The target is a Bys1 family protein from Eurotiomycetidae.

Target sequence: MQFKAIALTAIAAITPFTAAVGHAIVENHCDNNAYLWSVGSSVGPQQTITPGHTYSEQFRYDPVSGGIALKITRAKDGIYNGSPQTIFAYTLTNTNTFYDLSDVFGDAFAGTSGLLVSTSNPNCPDIWWPNGVPPAGQKFTSACQRDADITLTLCAQPTKISYWISMY

Starting minibinder sequence: MITKEELKEFVKQNYEHYLEGDIEDGDIEALALFIPYQIKAKQPNYDIEELKKEFKKLFYELKEE

Backbone model:
């Protein structure tokens, strides 16, 4: 008897191994609003980050600007009126995410408990501004793996009074 | 316009260790776009197209063949 074995080759749907891409995260530990714009080749909408809340976006590469600047002010509409800005910037590349913290038009978080950039990968460098202003000799750019979350914490430490009371 | 000497000093202060380490070709092209926009954010009077051109030239000079 002839055997017609039609080999049904089930092509298993191979889910592509997409390397995970981390997030740029801004946590507002201050007692007032922070205002954020995600800026690449175009300017995103104003985001209001209320006390205790967080902004998050997945890392992306903008081939026109080369990177993304999360521009942060303490004043509503602050990027349009010359207010001091802190800029948490990143570029997503094939191998790394490069990240940076800088100030323009003044130091938006001067006199606060500080600004901390930390990552979900403990081998990647932190950026620590203990008075909310750029420290002397700071290098701008750090690098981490593409899949790490990179978090800017606004007002990263308790106020000096609260800190000393808790240590009492 | 920023002088070439000021530009070299800025790159040395802020990015030199990435140029000396294991950095891939695609990373250099990304940084040569990214850094000019970071500088323009600090100094809006800069011509962004001139910054891109000068940074690309500088990074290839510093990569050293």
């Amino acid at each position: 008897m002839q055997f017609k074995a039609i080999a049904l080759t089930a092509i298993a749907a191979i889910t592509p191994f997409t390397a995970a891409v981390g997030h740029a995260i801004v946590e507002n530990h201050c007692d007032n609003n922070a205002y954020l714009w995600s800026v690449g080749s175009s300017v995103g909408p104003q985001q209001t980050i209320t006390p205790g809340h967080t902004y998050s976006e997945q890392f992306r590469y903008d081939p026109v600007s080369g990177g993304i600047a999360l521009k942060i002010t303490r004043a509503k509409d602050g990027i349009y009126n010359g207010s001091p800005q802190t800029i948490f910037a990143y570029t997503l590349t094939n191998t790394n995410t490069f990240y940076d913290l800088s100030d323009v038009f003044g130091d938006a978080f001067a006199g606060t408990s500080g600004l901390l950039v930390s990552t979900s990968n403990p081998n990647c460098p932190d950026i620590w501004w203990p008075n909310g202003v750029p420290p002397a000799g700071q290098k701008f750019t750090s690098a981490c793996q593409r899949d790490a979350d990179i978090t800017l914490t606004l007002c990263a430490q308790p106020t000096k009074i609260s800190y000393w009371i808790s240590m009492y | 316009m920023i002088t070439k000497e000021e530009l070299k000093e800025f790159v040395k202060q802020n990015y030199e260790h990435y140029l000396e380490g294991d950095i891939e070709d695609g990373d250099i092209e990304a940084l040569a776009l990214f850094i000019p926009y970071q500088i323009k954010a600090k100094q809006p009077n800069y011509d962004i197209e001139e910054l891109k051109k000068e940074f690309k030239k500088l990074f290839y000079e510093l990569k050293e063949e």

All structures and binding outcomes here are computed predictions, not laboratory measurements.

Introduce D27E and Q43I into the starting binder and what you get is an improvement in predicted binding. Both swaps lie in loops. The starting design has no reliable placement on the target, whereas this candidate docks with Glu27 hydrogen-bonded to target Thr95 and Asn96 and resting against target Phe98. Binder Ile43 makes no lasting contact. Glutamate's extra methylene plausibly brings the carboxylate within reach of its partners, although the swaps are not tested separately. The candidate becomes the incumbent, the best design so far and the basis for further swaps.

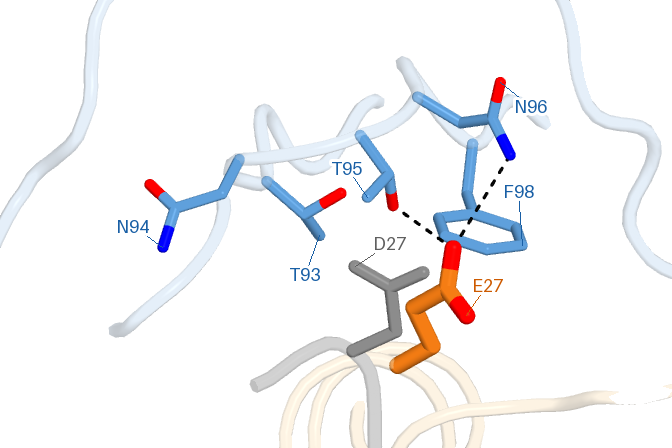
D27E, with the old side chain in gray, the new one in orange, and target Thr93, Asn94, Thr95, Asn96 and Phe98 in blue. Each close-up shows one of several predicted models, with close polar atoms joined by dashes; the discussion ignores those that don't recur across predictions.

If E27Q, L31V and Q38V are made, binding to the target is predicted to be far poorer. In the incumbent's second helix, Leu31 lies against target Phe98 and Thr141, while Gln38 hydrogen-bonds to target Asp100 and touches target Phe140. Valine is shorter than either and has no polar group, and glutamine removes the charge at binder position 27. Any of these changes could explain why the candidate finds no definite binding mode. The incumbent stays.

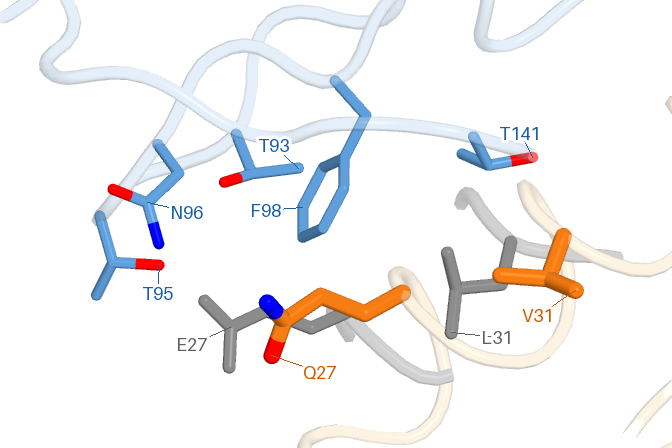
E27Q and L31V, overlaid on the earlier design's pose, with target Thr93, Thr95, Asn96, Phe98 and Thr141.

The candidate carrying E24T and Y37A is classed as affinity-reducing in the prediction. Binder Glu24, in a loop, only grazes target Thr95, whereas Tyr37 in the second helix leans on target Ile87. Alanine cannot cover a hydrophobic side chain as an aromatic ring does, which may be why the docking becomes uncertain, though E24T could contribute. Neither swap is kept.

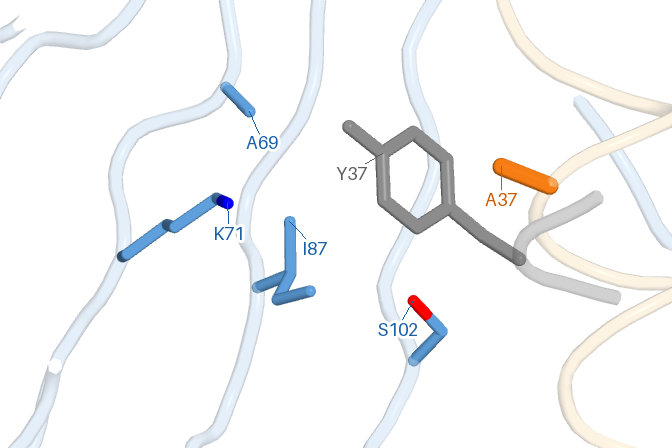
Y37A, overlaid on the earlier design's pose, with target Ala69, Lys71, Ile87 and Ser102.

If A41G goes ahead, the incumbent is expected to remain much the better binder. Ala41 sits in a binder loop with no persistent hold on the target, yet the glycine candidate cannot be placed reliably. Glycine gives a backbone more freedom, so an indirect effect is possible, but the contacts do not explain the result.

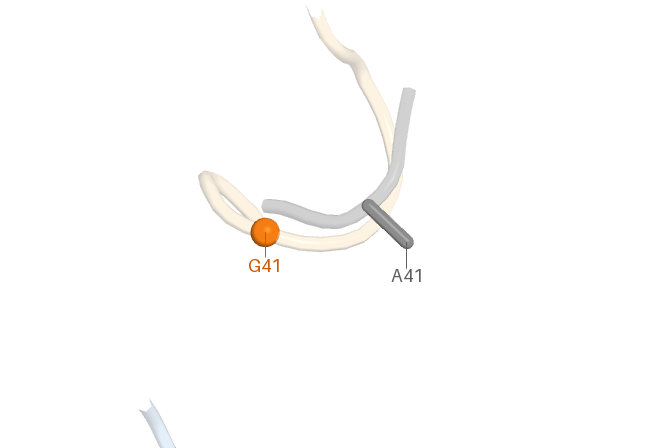
A41G, overlaid on the earlier design's pose, with no target residue near enough to draw.

If you make K40M in this binder, predicted binding goes down sharply. Lys40, in the same loop, rests against target Val104. Methionine would seem a reasonable partner for valine, yet no convincing complex forms. The lost charge may matter to the loop or its surroundings in a way that this contact does not reveal. Lysine is retained.

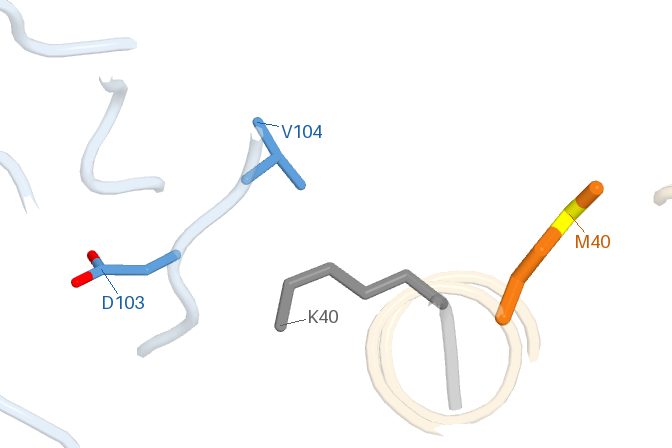
K40M, overlaid on the earlier design's pose, with target Asp103 and Val104.

Following N14V, L33R and F34I, the modelled complex shows severely impaired binding. In the incumbent, Asn14 of the first helix touches target Phe140, and Leu33 of the second touches target Gly66. Binder Phe34 spreads across the target's strands, meeting Ala89, Tyr90, Thr91, Phe98, Tyr99 and Asp100, as well as loop residue Thr141. Isoleucine probably cannot fill this broad site, and arginine puts a charge where a nonpolar side chain sat. The candidate has no settled position and is dropped, with no single swap shown to be responsible.

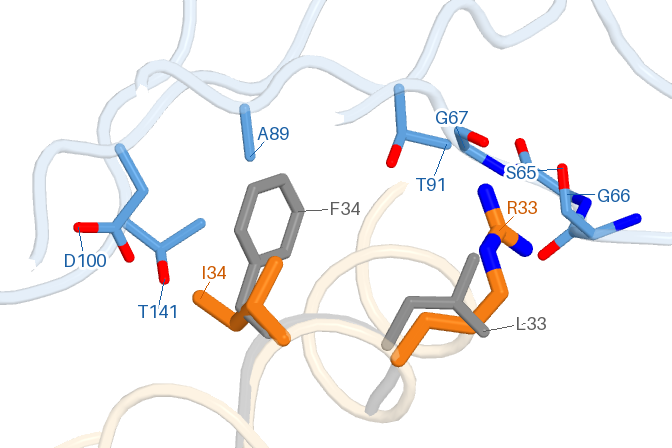
F34I and L33R, overlaid on the earlier design's pose, with target Ser65, Gly66, Gly67, Ala89, Thr91, Asp100 and Thr141.

Introduce E24D, E27D and L31F and what you get is a steep decline in predicted binding. Binder Glu24 has only a glancing contact to lose, but shortening Glu27 may pull its carboxylate away from target Thr95 and Asn96. The starting design also has Asp27, and it likewise lacks a defined docking. Phenylalanine may additionally crowd target Phe98 and Thr141, where binder Leu31 fits. The incumbent stands.

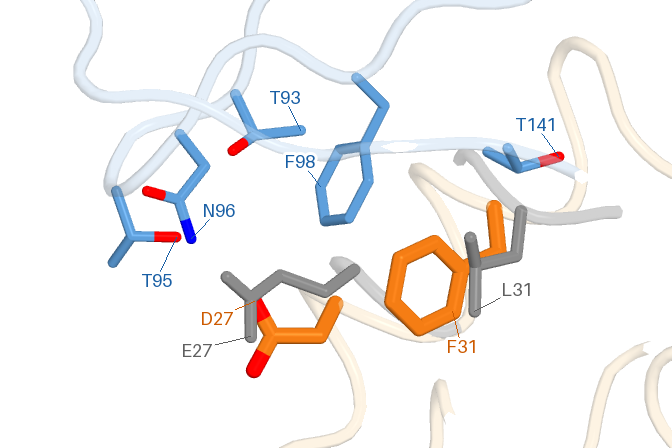
E27D and L31F, overlaid on the earlier design's pose, with target Thr93, Thr95, Asn96, Phe98 and Thr141.

If K42N is made, binding is expected to be much poorer. The swap shortens a binder loop side chain and removes its positive charge. Lys42 has no regular partner on the target, so direct contacts cannot account for the candidate's uncertain placement. The swap is discarded.

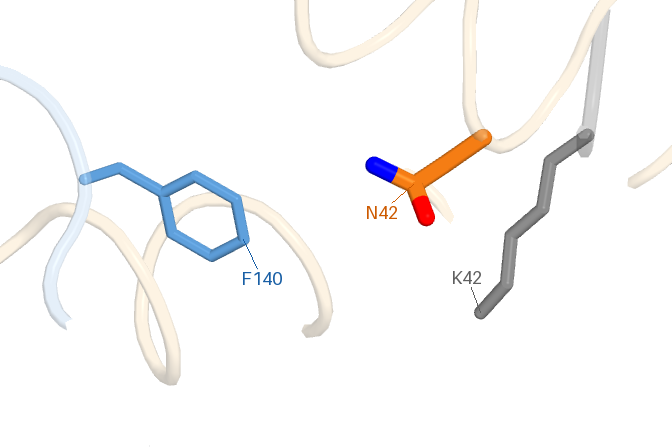
K42N, overlaid on the earlier design's pose, with target Phe140.

For the F10G candidate, the computed classification is affinity-reducing. Phe10, in the binder's first helix, meets target Phe140 in an aromatic contact. Glycine removes the ring and is also a poor helix former, and either effect could underlie the loss of a clear binding mode. The binder keeps Phe10.

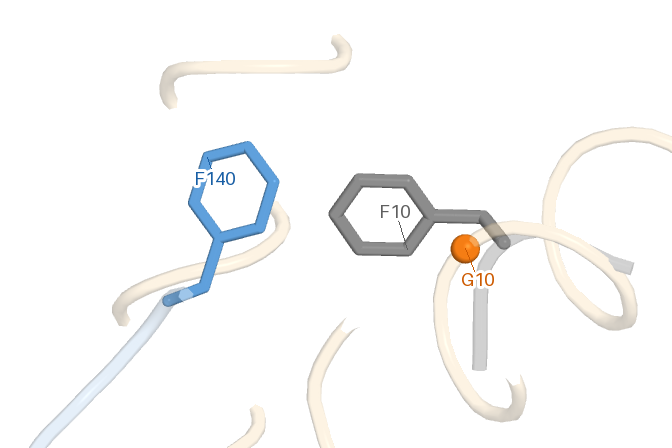
F10G, overlaid on the earlier design's pose, with target Phe140.

If F10E, F34V and Q38M go ahead, the incumbent is predicted to remain the better binder by a wide margin. A carboxylate replaces the ring beside target Phe140, and a small branched side chain replaces the ring lying across the target's strands. Methionine roughly preserves the length of binder Gln38 but cannot donate its hydrogen bond to target Asp100. No dependable complex emerges, and the separate costs of these changes are unknown.

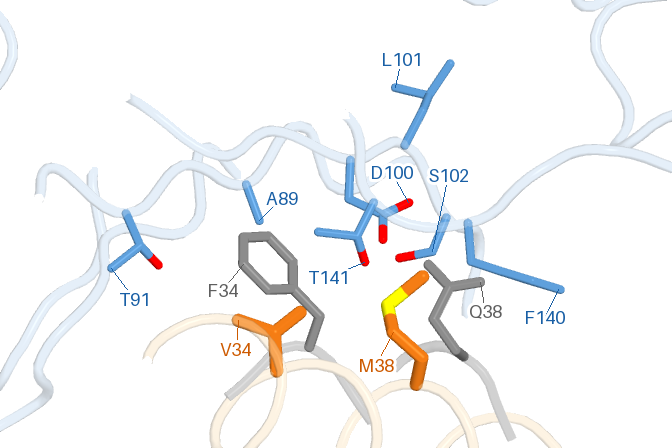
F34V and Q38M, overlaid on the earlier design's pose, with target Ala89, Thr91, Asp100, Phe140 and Thr141 among the residues drawn.

If you make L31K, Y37M and Q38H, modelled binding goes down a long way. All lie in the binder's second helix. Lysine brings a charge to the contact with target Phe98, methionine replaces the ring on target Ile87, and histidine offers target Asp100 a different hydrogen-bonding geometry. The candidate does not settle on the target, which suggests that this helix face needs a close match in shape and polarity. The incumbent is unchanged.

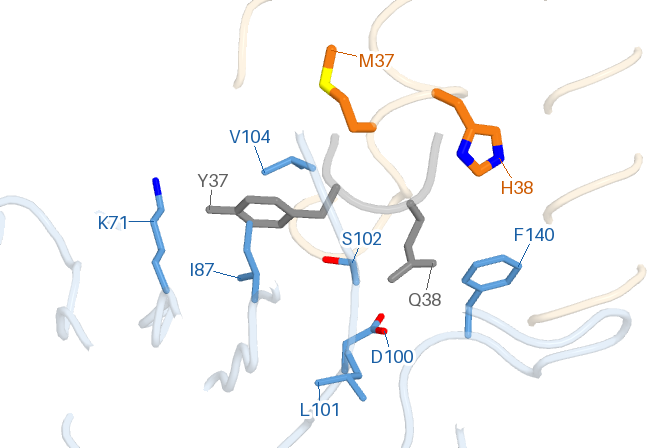
Y37M and Q38H, overlaid on the earlier design's pose, with target Lys71, Ile87, Asp100, Ser102 and Phe140 among the residues drawn.

Following Q13E, the complex shows improved predicted binding. Neither glutamine nor glutamate at this first-helix position engages the target consistently. The gains appear nearby: binder Asn14 forms a backbone-to-backbone hydrogen bond with target Phe140, and binder Glu16 forms a salt bridge with target Lys139. The added negative charge may help draw the helix toward that lysine-bearing loop. This candidate becomes the incumbent.

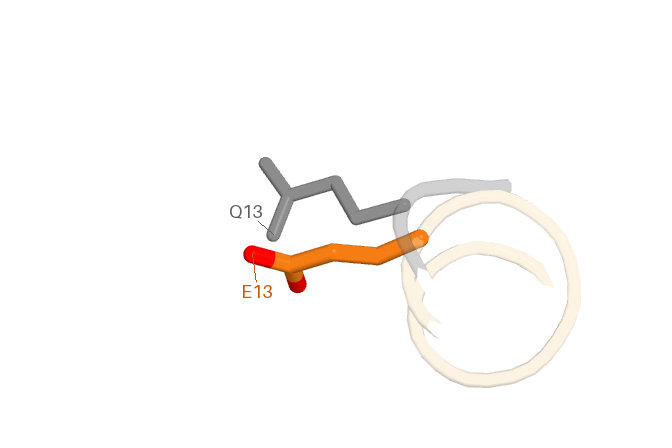
Q13E, with no target residue near enough to draw.

Introduce G26F and A30T and the result is a large decline in predicted binding. Binder Gly26 is a loop residue without a stable target contact, while Ala30 in the second helix nestles against target Thr91 and Phe98. Threonine may be too bulky for that space, or the loop may need glycine's flexibility. The docking becomes ambiguous, and both swaps are set aside.

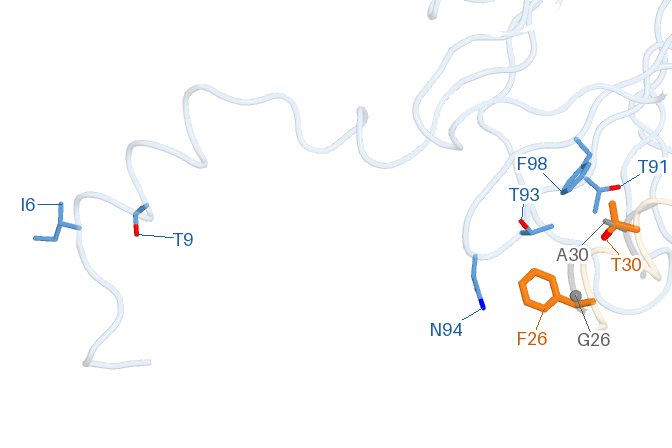
A30T and G26F, with target Ile6, Thr9, Thr91, Thr93, Asn94 and Phe98.

If A41G is made in the present incumbent, binding is expected to be better. Loop position 41 still has no lasting contact of its own. Elsewhere, binder Lys40 gains a hydrogen bond to the backbone of target Asp103, and binder Ile48 comes to rest on target Ser65. The backbone bond from binder Asn14 to target Phe140 is lost, as is the salt bridge from binder Glu16 to target Lys139, so the binder appears to reseat itself. The same swap fares far worse without Glu13, showing that its predicted effect depends on the surrounding sequence. Here it is carried forward.

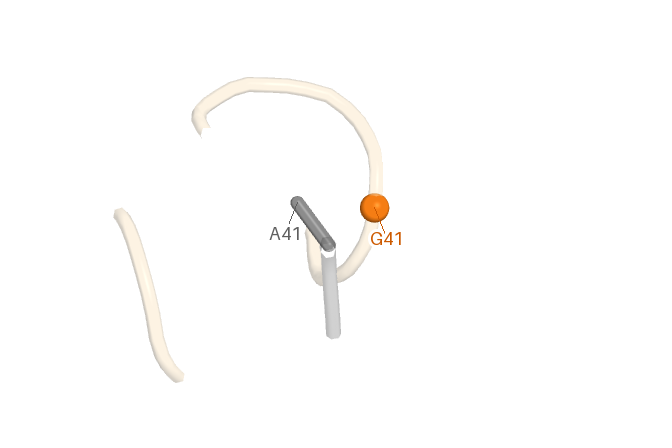
A41G, with no target residue close enough to appear.

The candidate with N14T and A30W is classed by the prediction as strongly affinity-reducing. Binder Asn14 now touches target Lys139 and hydrogen-bonds to its backbone, an arrangement that threonine may not reproduce. Tryptophan puts a double ring where the methyl of binder Ala30 meets target Thr91 and Phe98. As with A30T, no reliable placement results. Crowding would explain both cases, although each includes another swap. The incumbent holds.

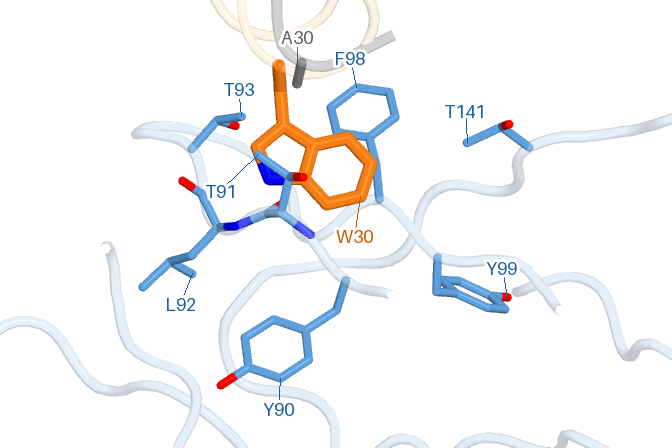
A30W, overlaid on the earlier design's pose, with target Thr91, Thr93, Phe98 and Thr141 among the residues drawn.

If E13M, G21M and L33Y go ahead, the incumbent is predicted to be outperformed. In the binder's first helix, Glu13 only brushes target Gln138, whereas Met13 lies against it and hydrogen-bonds to it through the binder backbone. Met21, in the same helix, reaches target Phe98 from a previously unengaged position. In the second helix, Leu33 touches just target Gly66, while Tyr33 covers the target from Ser65 to Ile68 and hydrogen-bonds to the backbone of target Ile68 and Ala69. Glycines leave the main chain exposed, which probably suits a flat ring with a hydroxyl.

Other contacts shift too. Binder His17 gains a hydrogen bond to the backbone of target Thr141, binder Glu27 gains one to target Thr93, and binder Ile23 meets target Phe98. Binder Tyr15 releases target Thr141, and binder Tyr18 leaves target Phe98. The benefit cannot be assigned to one swap, and all three are kept.

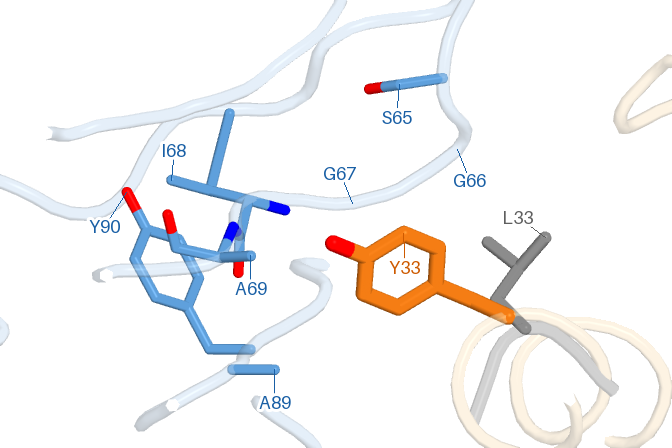
L33Y, with target Ser65, Gly66, Gly67, Ile68, Ala69, Ala89 and Tyr90.

This last candidate is the best overall, with a confidently modelled interface and far better predicted binding than the start. It differs from the start by Q13M, G21M, D27E, L33Y, A41G and Q43I.

Final sequence: MITKEELKEFVKMNYEHYLEMDIEDGEIEALAYFIPYQIKGKIPNYDIEELKKEFKKLFYELKEE

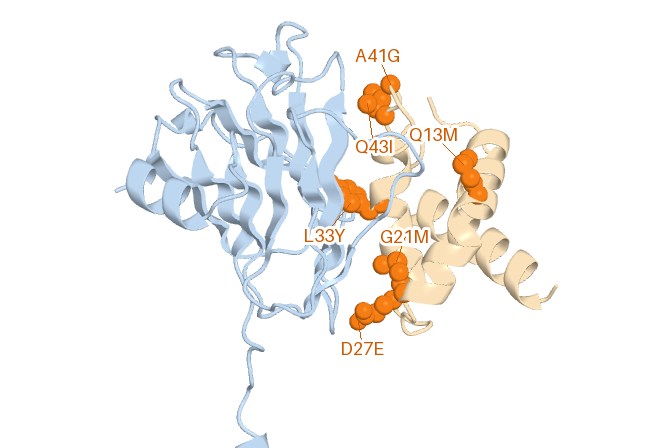
The whole final complex, with the target in pale blue, the binder in pale orange and the side chains that differ from the start as orange spheres.

The predictions favor a binder whose second helix lays a closely fitted, largely nonpolar face on the target's strands. Binder Phe34 is its centre, with a small Ala30 and an aliphatic Leu31 against target Phe98, and an aromatic Tyr37 against target Ala69 and Ile87. Hydrophobic Met21 and Ile23 of the binder also gather at target Phe98, while binder Tyr33 and Ile48 cover the target's loop around Ser65 and Gly66.

Around this core, the predictions favor polar groups of suitable reach: binder Glu27 for target Thr93 through Asn96, and binder Gln38 for target Asp100 and Thr141. At the edges, binder Met13 and His17 engage the target loop from Gln138 to Thr141, and binder Lys52 hydrogen-bonds to target Tyr61.

Judging mostly from combined swaps, the changes to avoid in the binder are shortening or neutralizing Glu27, enlarging Ala30, replacing Leu31, Gln38 or Asn14, charging position 33, and removing the rings at 10, 34 or 37. The loop after the second helix also needs care despite its sparse contacts: K40M and K42N each sharply reduce predicted binding, and glycine at 41 helps or harms according to the rest of the sequence.